The starting design was an antibody Fv that sat across the helices and loops of its target, a SUI1 domain-containing protein.

Target sequence: MTDTLVYSTETGRIKTEKPQPTRPKGDGIVRIQRQVSGRKGNGVCVITGLDLSDDELKKLATELKKRCGCGGAVKDGTIEIQGEKRDLLKDLLEQKGYRVKLAGG

Starting design: VH: EVQLVESGAEVKKPGSSVKVSCKASGYIDPLRPLHWVRQAPGQGLEWMGGIITFFGTTYYAQKFQGRVTITADESTSTAYMELSSLRSEDTAVYYCARNVYKSGQPTTVWGQGTTVTVSS VL: QSALTQPASVSGSLGQSVTISCTGTSSDFGSGYRISWYQQHPGKAPNLMIYETTRASGVSNRFSGSKSGNTASLTISGLQAEDEADYYCSSSSYNKPAVFGGGTKLTVL

A model of the two together, with the target as the first chain:
Amino acid sequence: MTDTLVYSTETGRIKTEKPQPTRPKGDGIVRIQRQVSGRKGNGVCVITGLDLSDDELKKLATELKKRCGCGGAVKDGTIEIQGEKRDLLKDLLEQKGYRVKLAGG
Amino acid sequence: EVQLVESGAEVKKPGSSVKVSCKASGYIDPLRPLHWVRQAPGQGLEWMGGIITFFGTTYYAQKFQGRVTITADESTSTAYMELSSLRSEDTAVYYCARNVYKSGQPTTVWGQGTTVTVSS
Amino acid sequence: QSALTQPASVSGSLGQSVTISCTGTSSDFGSGYRISWYQQHPGKAPNLMIYETTRASGVSNRFSGSKSGNTASLTISGLQAEDEADYYCSSSSYNKPAVFGGGTKLTVL
Repeated sequence: MTDTLVYSTETGRIKTEKPQPTRPKGDGIVRIQRQVSGRKGNGVCVITGLDLSDDELKKLATELKKRCGCGGAVKDGTIEIQGEKRDLLKDLLEQKGYRVKLAGG
Repeated sequence: EVQLVESGAEVKKPGSSVKVSCKASGYIDPLRPLHWVRQAPGQGLEWMGGIITFFGTTYYAQKFQGRVTITADESTSTAYMELSSLRSEDTAVYYCARNVYKSGQPTTVWGQGTTVTVSS
Repeated sequence: QSALTQPASVSGSLGQSVTISCTGTSSDFGSGYRISWYQQHPGKAPNLMIYETTRASGVSNRFSGSKSGNTASLTISGLQAEDEADYYCSSSSYNKPAVFGGGTKLTVL
């Protein structure tokens, strides 16, 4: 068989424009965990399960930092917010329509 | 108090498109989804799609993928739903709806509905 | 995406209780999804009654919702004439497609 017979492209094959990349799947629950590793007494809140693109995560992180009055960053598909902000973050995200659970508490 | 006001009724021919608007009065959190739902005469509610204006993200029911386009103009607090390649089966009332929280309690605000009639 | 399954109709007498069921797949009832109930009178837009098991703002305590496995239930106690309407369940999650049930017509006898 030659390369000109691209069998795999005509029958049963996913197009090169496969179902458009969607945001990563999750169970639909946003989790907020306190982390203090390497930061004795200065924890961060790690927000996971948002199912957002990197650009969307950056936009949301900026909004959350403004409302919490603190620093934070986007890291490996998560949002980190400095300080003891789990309850505030839970309220803010639930008001937007997220289902939120506090983890590690 | 938030209200959603939709554009007026429309009569369309098969094969054409319709674009329904949904204007919000009052503050709408752009992180909350806006939904489009339709109801054919004597039939149930059918979810069509939604938009989160904060992200500019849209999502659609598989049935309508490729025929429906949802957009928003934040400067006018107006969302739009455009349905193309209309068929008689698209005759329905089209609603926009948004979940809000009022005094810590959930509620849903609905537009008044836009009747679209597709006739040959 | 499949519709949630509801009975086409239910009926009850004034003052009695009725329960309307809503069954879906494990995906429809996944932990990140929320089941809601809407009431719709003829010629009007739907009105949110129950969000998960919480009554929406202004909804009478005669309405309650429950969920077990892949089935949600709307219970209406002390039936009144104005309860006669169509009832829809839905399953939704943030930024993901939603689905409605086929609807249930409640007749008050």

All structures here were computed, and the effect of each edit was inferred from those models rather than measured. Residues are numbered sequentially along each chain, not by an antibody scheme.

Heavy-chain Phe54 and Phe55 in CDR-H2 covered a patch formed by target Leu52, Glu56, Lys59 and Leu60, while CDR-H1 engaged target Gln95 and Lys96. The light chain lay along target Gly97, Tyr98 and Arg99 and also reached Asp27 and Asp51. Target Arg99 had mixed company: light-chain Glu52 formed a salt bridge with it, but the positive charges of light-chain Arg34 and Lys67 were also close.

The first variant, light-chain Gly32 to Asp with Tyr94 to Phe, was predicted to bind worse. Gly32 in CDR-L1 had made a backbone hydrogen bond with target Asp27, and Tyr94 in CDR-L3 had rested against target Gly97 and Tyr98. The variant could not be placed reliably, but a new carboxylate beside Asp27 may have been repelled.

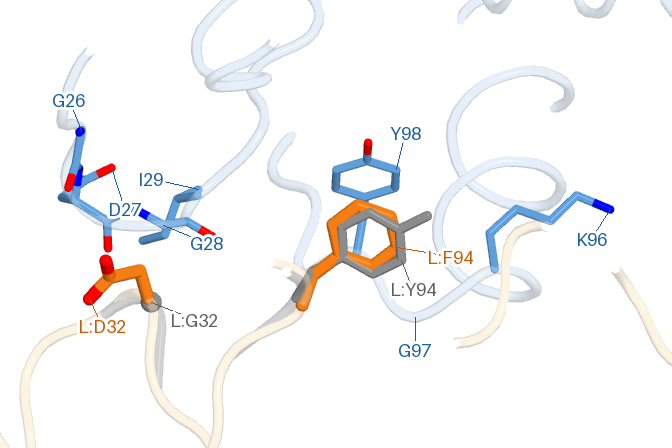
Light-chain Gly32 to Asp and Tyr94 to Phe near target Asp27, Gly97 and Tyr98, with old side chains gray, new ones orange and target residues blue. Here and below, any dashes link polar atoms that lie close in one sampled model; a bond that most other predictions lack is treated as absent in the text.

Changing heavy-chain Pro33 to Gly and Phe54 to Ile was predicted to weaken binding. Pro33 had only grazed target Lys96, whereas Phe54 had covered target Lys59 and Leu60. The new pose was uncertain; losing the ring or loosening CDR-H1 with glycine could each have mattered.

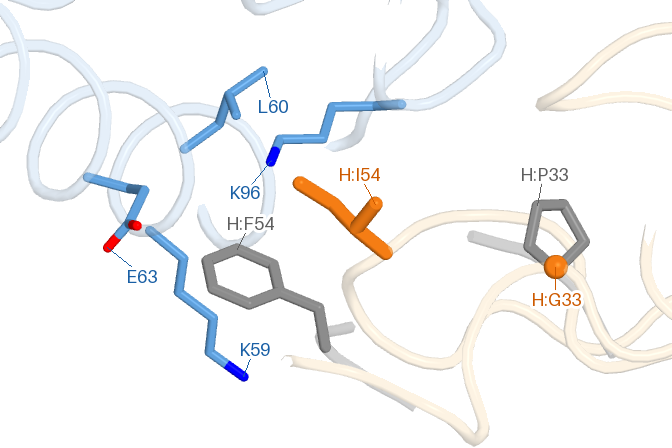
Heavy-chain Pro33 to Gly and Phe54 to Ile, with target Lys59, Leu60 and Lys96.

Heavy-chain Pro106 to Trp with light-chain Arg34 to Tyr was predicted to be highly beneficial. The pose shifted, and where proline had made no steady contact, Trp106 in CDR-H3 lay against target Gln95 and Gly97. Tyr34 lost arginine's hydrogen bond to the target Gly97 backbone but kept the one to Tyr98 and still leaned on Arg99, now without a like charge. Added surface and reduced repulsion may both have helped, and this became the best design so far.

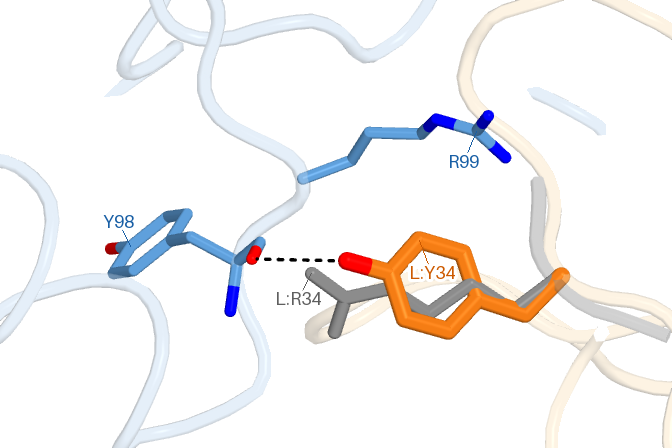
Light-chain Arg34 to Tyr beside target Tyr98 and Arg99.

Reverting heavy-chain Trp106 to Pro while changing light-chain Tyr34 to Lys was expected to give a far weaker binder. No dependable pose emerged. The edits removed both new rings and returned a positive charge to the position beside target Arg99, consistent with the same reasoning.

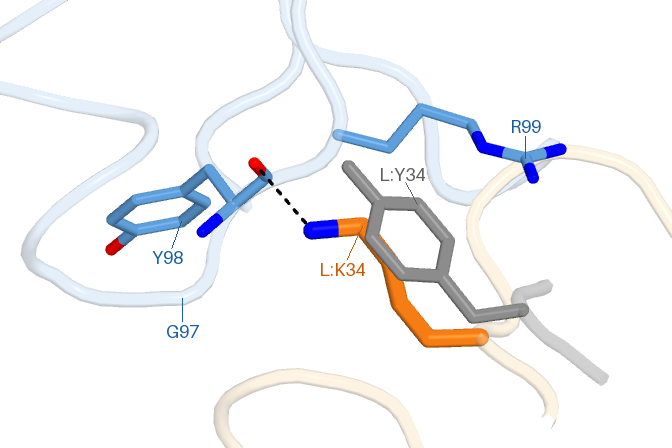
Light-chain Tyr34 to Lys, with target Gly97, Tyr98 and Arg99.

A variant carrying heavy-chain Arg32 to Gly and light-chain Pro97 to Ile was predicted to bind much worse, and its placement was unclear. Arg32 had hydrogen-bonded to the backbone of target Gln95, which glycine has no side chain to reach. Pro97 had lacked a consistent contact, though it may have shaped CDR-L3.

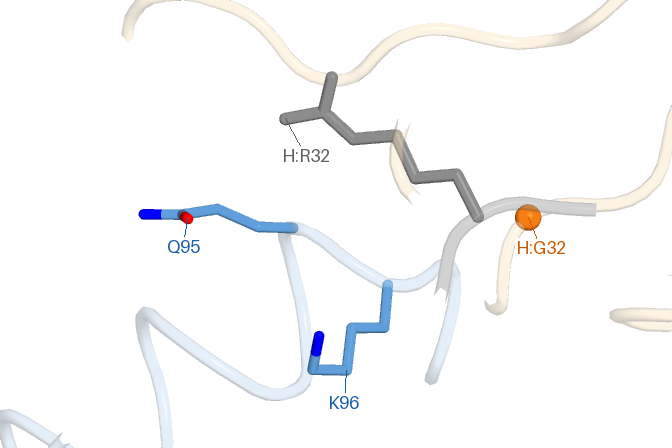
Heavy-chain Arg32 to Gly near target Gln95 and Lys96.

Together, light-chain Tyr33 to Trp and Lys96 to Met were predicted to be strongly deleterious. Tyr33 had rested on target Arg23 and bonded through its backbone to target Arg99. Light-chain Lys96 had touched target Pro24 and formed a salt bridge with target Asp51. The variant had no reliable pose, but neutral methionine cannot keep that bridge, and tryptophan may have fitted poorly.

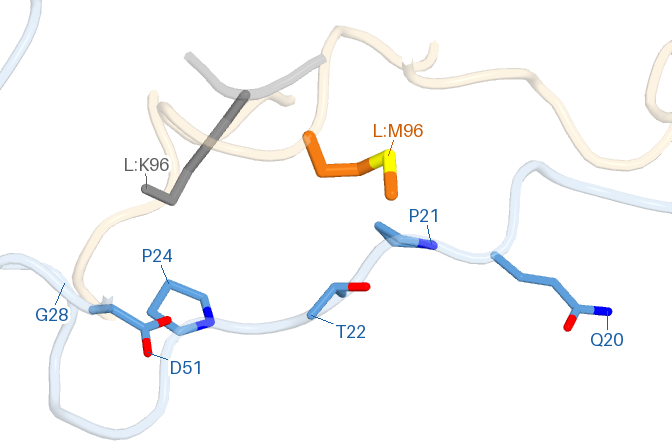
Light-chain Lys96 to Met, with target Pro24 and Asp51.

Heavy-chain Asp29 to Tyr with light-chain Gly32 to Ser was predicted to weaken binding greatly, leaving the pose unresolved. Tyrosine removed the charge that had paired with target Lys96. Serine added a side chain where the binder's backbone met that of target Asp27, possibly crowding a close approach.

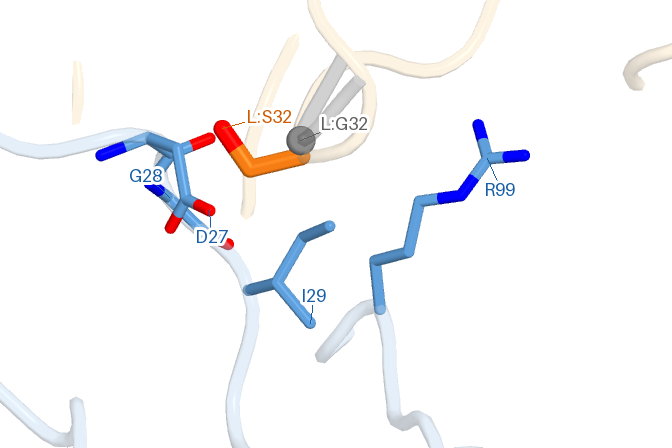
Light-chain Gly32 to Ser near target Asp27, Gly28 and Ile29.

With heavy-chain Leu31 to Ala and light-chain Ser31 to Asp, the design was predicted to bind better. Ala31 kept contact with target Lys96 but not Leu60, and heavy-chain Asp29 lost its packing against that lysine. Asp31 retained the backbone hydrogen bond to target Arg99 and touched target Ile29, as serine had in the starting pose. Its negative charge may have suited the surroundings of Arg99, though neither edit was tested alone. Both were carried forward.

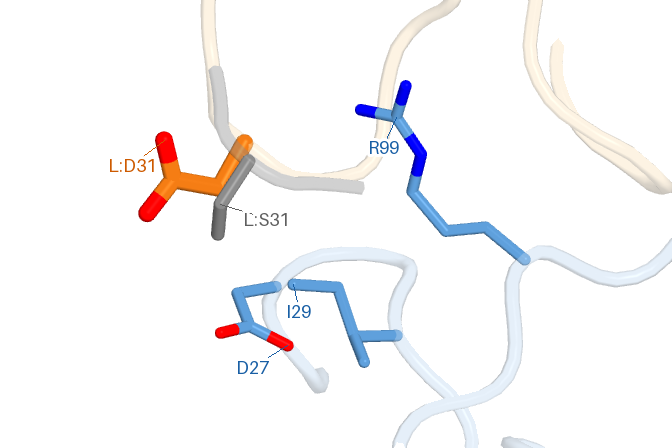
Light-chain Ser31 to Asp, with target Asp27, Ile29 and Arg99.

Pairing heavy-chain Phe54 to Ala with light-chain Asn95 to Asp was expected to yield a much weaker binder. The complex could not be modelled with confidence. Alanine would leave target Lys59 and Leu60 less covered, and since Asn95 had brushed target Leu50, Asp51 and Leu52, aspartate there might have met a like charge.

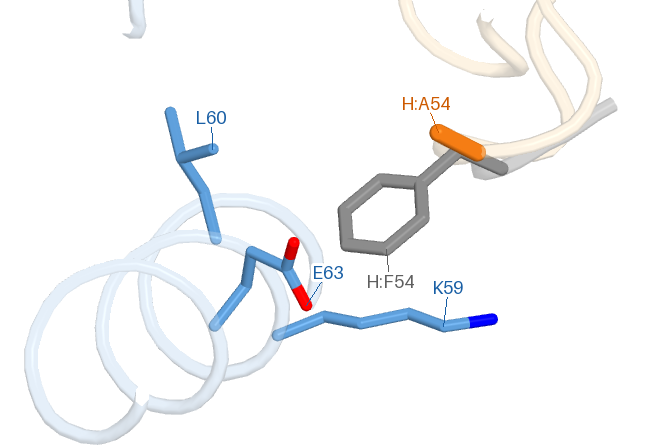
Heavy-chain Phe54 to Ala beside target Lys59, Leu60 and Glu63.

Heavy-chain Pro33 to Gln and Phe54 to Trp were predicted to be very deleterious as a pair. In a shifted pose, Trp54 kept phenylalanine's contacts and added target Glu63, while Gln33 lost proline's faint touch on target Lys96. Neighbouring heavy-chain Phe55 traded target Leu60 for Lys59. That lost hydrophobic contact may have mattered: a larger ring can gain a partner while the interface around it suffers.

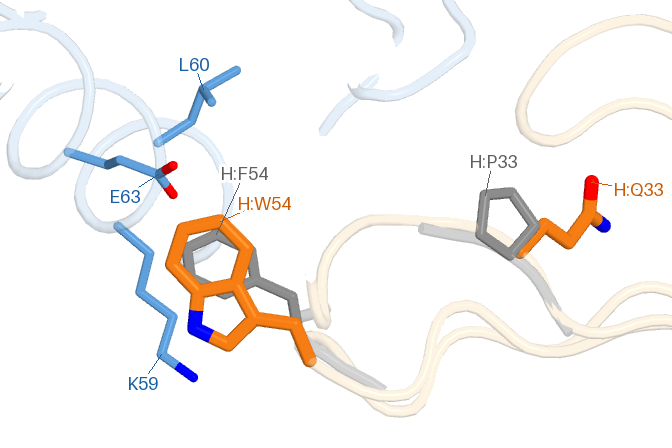
Heavy-chain Pro33 to Gln and Phe54 to Trp, with target Lys59, Leu60 and Glu63.

The variant with heavy-chain Phe55 to Ile and light-chain Tyr94 to Phe was predicted to bind far worse. Phe55 had nestled against target Leu52, Glu56 and Leu60, and Tyr94 against target Lys96, Gly97 and Tyr98. There was no trustworthy pose, and the loss of one residue's ring could not be separated from the loss of the other's hydroxyl.

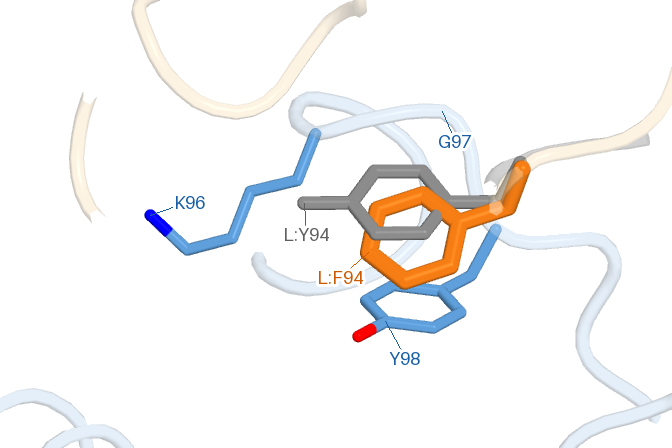
Light-chain Tyr94 to Phe near target Lys96, Gly97 and Tyr98.

Changing heavy-chain Arg32 to Leu and returning light-chain Asp31 to Ser was predicted to weaken binding sharply. The binder moved, and Leu32 lay against target Lys96 without arginine's hydrogen bond to target Gln95. Ser31 kept aspartate's contacts and added a hydrogen bond to the target Asp27 backbone. The lost arginine bond, the lost charges or both may have outweighed these gains.

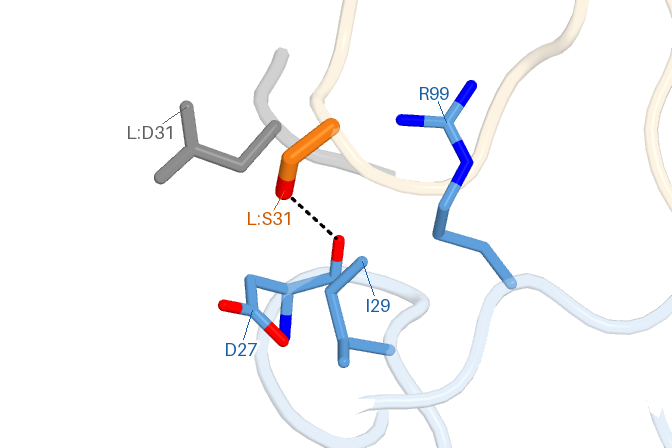
Light-chain Asp31 to Ser, with target Asp27, Ile29 and Arg99.

Light-chain Asp31 to Ile with Glu52 to Trp was expected to make a far weaker binder, and gave no settled pose. Both edits removed negative charges near target Arg99, including its salt-bridge partner Glu52. Hydrophobic side chains probably offered the arginine little in return.

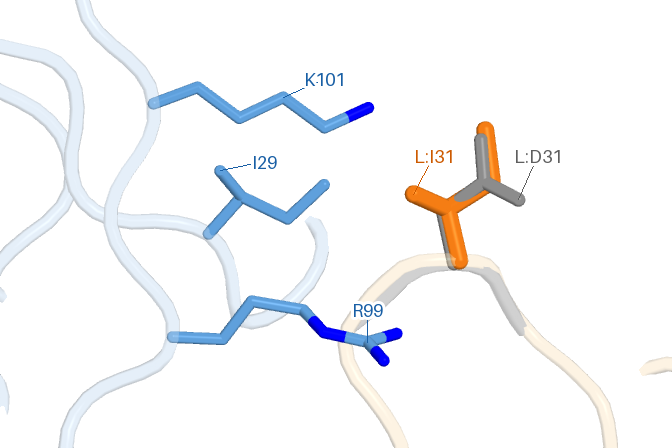
Light-chain Asp31 to Ile near target Ile29, Arg99 and Lys101.

On its own, light-chain Asn95 to Gly was predicted to strengthen binding. Asparagine had only skimmed target Leu50, Asp51 and Leu52, and glycine made no lasting contact, so the contacts do not explain the gain. Glycine's backbone freedom may have eased CDR-L3 between two contacting residues, light-chain Tyr94 and Lys96. The edit joined the best design so far.

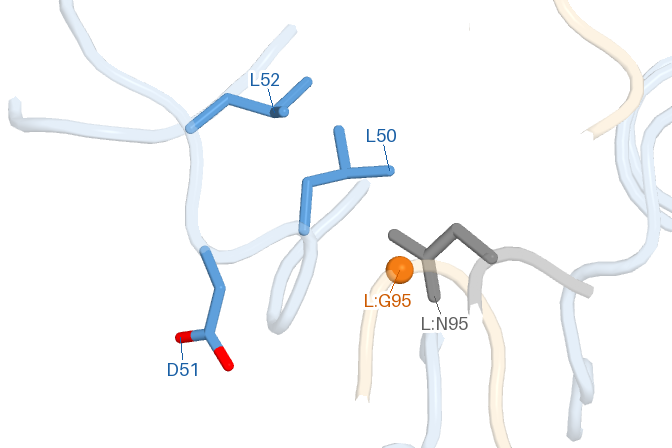
Light-chain Asn95 to Gly, with target Leu50, Asp51 and Leu52.

The single edit heavy-chain Phe55 to Leu was predicted to be severely deleterious, and the binder's position became uncertain. Leucine is also hydrophobic, but it presumably could not span target Leu52, Glu56 and Leu60 as the flat ring had. The earlier isoleucine variant fits that reading.

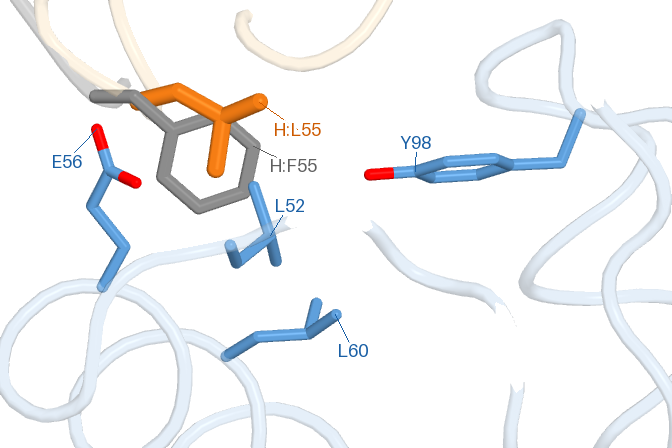
Heavy-chain Phe55 to Leu beside target Leu52, Glu56 and Leu60.

A variant combining light-chain Gly32 to Ile and Ser91 to Trp was predicted to bind much worse. Both original residues had hydrogen-bonded through their backbones, Gly32 to target Asp27 and Ser91 to target Arg23. Bulky side chains may have obstructed those approaches, although the model was too uncertain to show it.

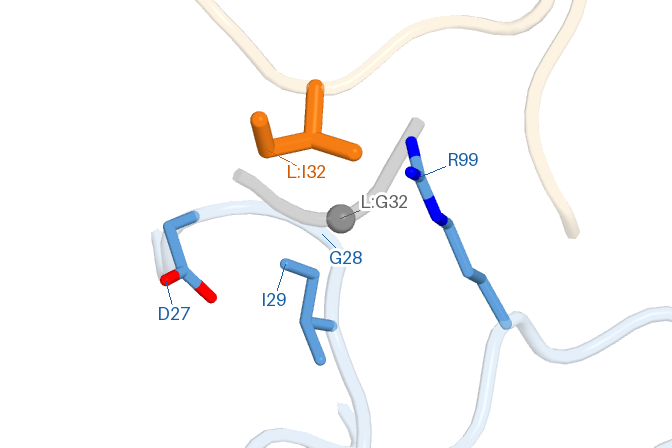
Light-chain Gly32 to Ile near target Asp27, Gly28 and Ile29.

The best design overall carried heavy-chain Leu31 to Ala and Pro106 to Trp, with light-chain Ser31 to Asp, Arg34 to Tyr and Asn95 to Gly. It was predicted to bind far better than the start, with a confidently modelled interface.

Final design: VH: EVQLVESGAEVKKPGSSVKVSCKASGYIDPARPLHWVRQAPGQGLEWMGGIITFFGTTYYAQKFQGRVTITADESTSTAYMELSSLRSEDTAVYYCARNVYKSGQWTTVWGQGTTVTVSS VL: QSALTQPASVSGSLGQSVTISCTGTSSDFGDGYYISWYQQHPGKAPNLMIYETTRASGVSNRFSGSKSGNTASLTISGLQAEDEADYYCSSSSYGKPAVFGGGTKLTVL

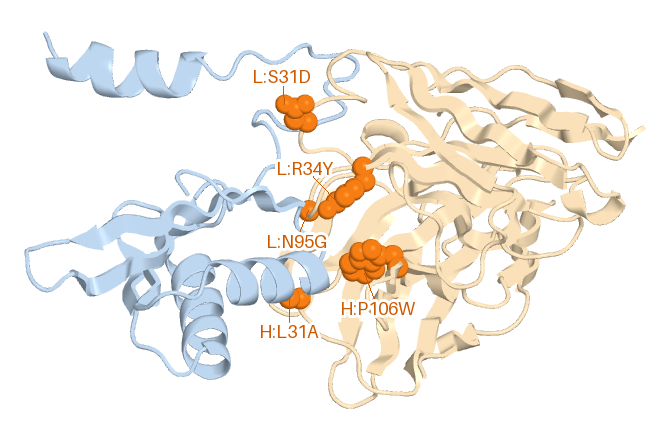
The whole final complex, with the target pale blue, the binder pale orange and side chains that differ from the start as orange spheres.

On the heavy chain, the predictions favored aromatic cover: Phe55 over target Leu52, Glu56 and Leu60, Phe54 over target Lys59, Leu60 and Glu63, and Trp106 against target Gln95 and Gly97. They also favored keeping polar partners, namely heavy-chain Asp29 for target Lys96, heavy-chain Arg32 for the target Gln95 backbone, and light-chain Lys96 for target Asp51. Along target Gly97 to Arg99, the preferred surface was aromatic and acidic, built from light-chain Tyr33, Tyr34, Tyr94, Asp31 and Glu52. Glycine was preferred at light-chain positions 32 and 95.

The predictions argued against a positive charge at light-chain position 34, a side chain at light-chain position 32, removing salt bridges, and resizing either CDR-H2 phenylalanine. Only heavy-chain Phe55 and light-chain Gly95 were supported by single edits; the other preferences rest on paired edits and modelled contacts, and are less certain.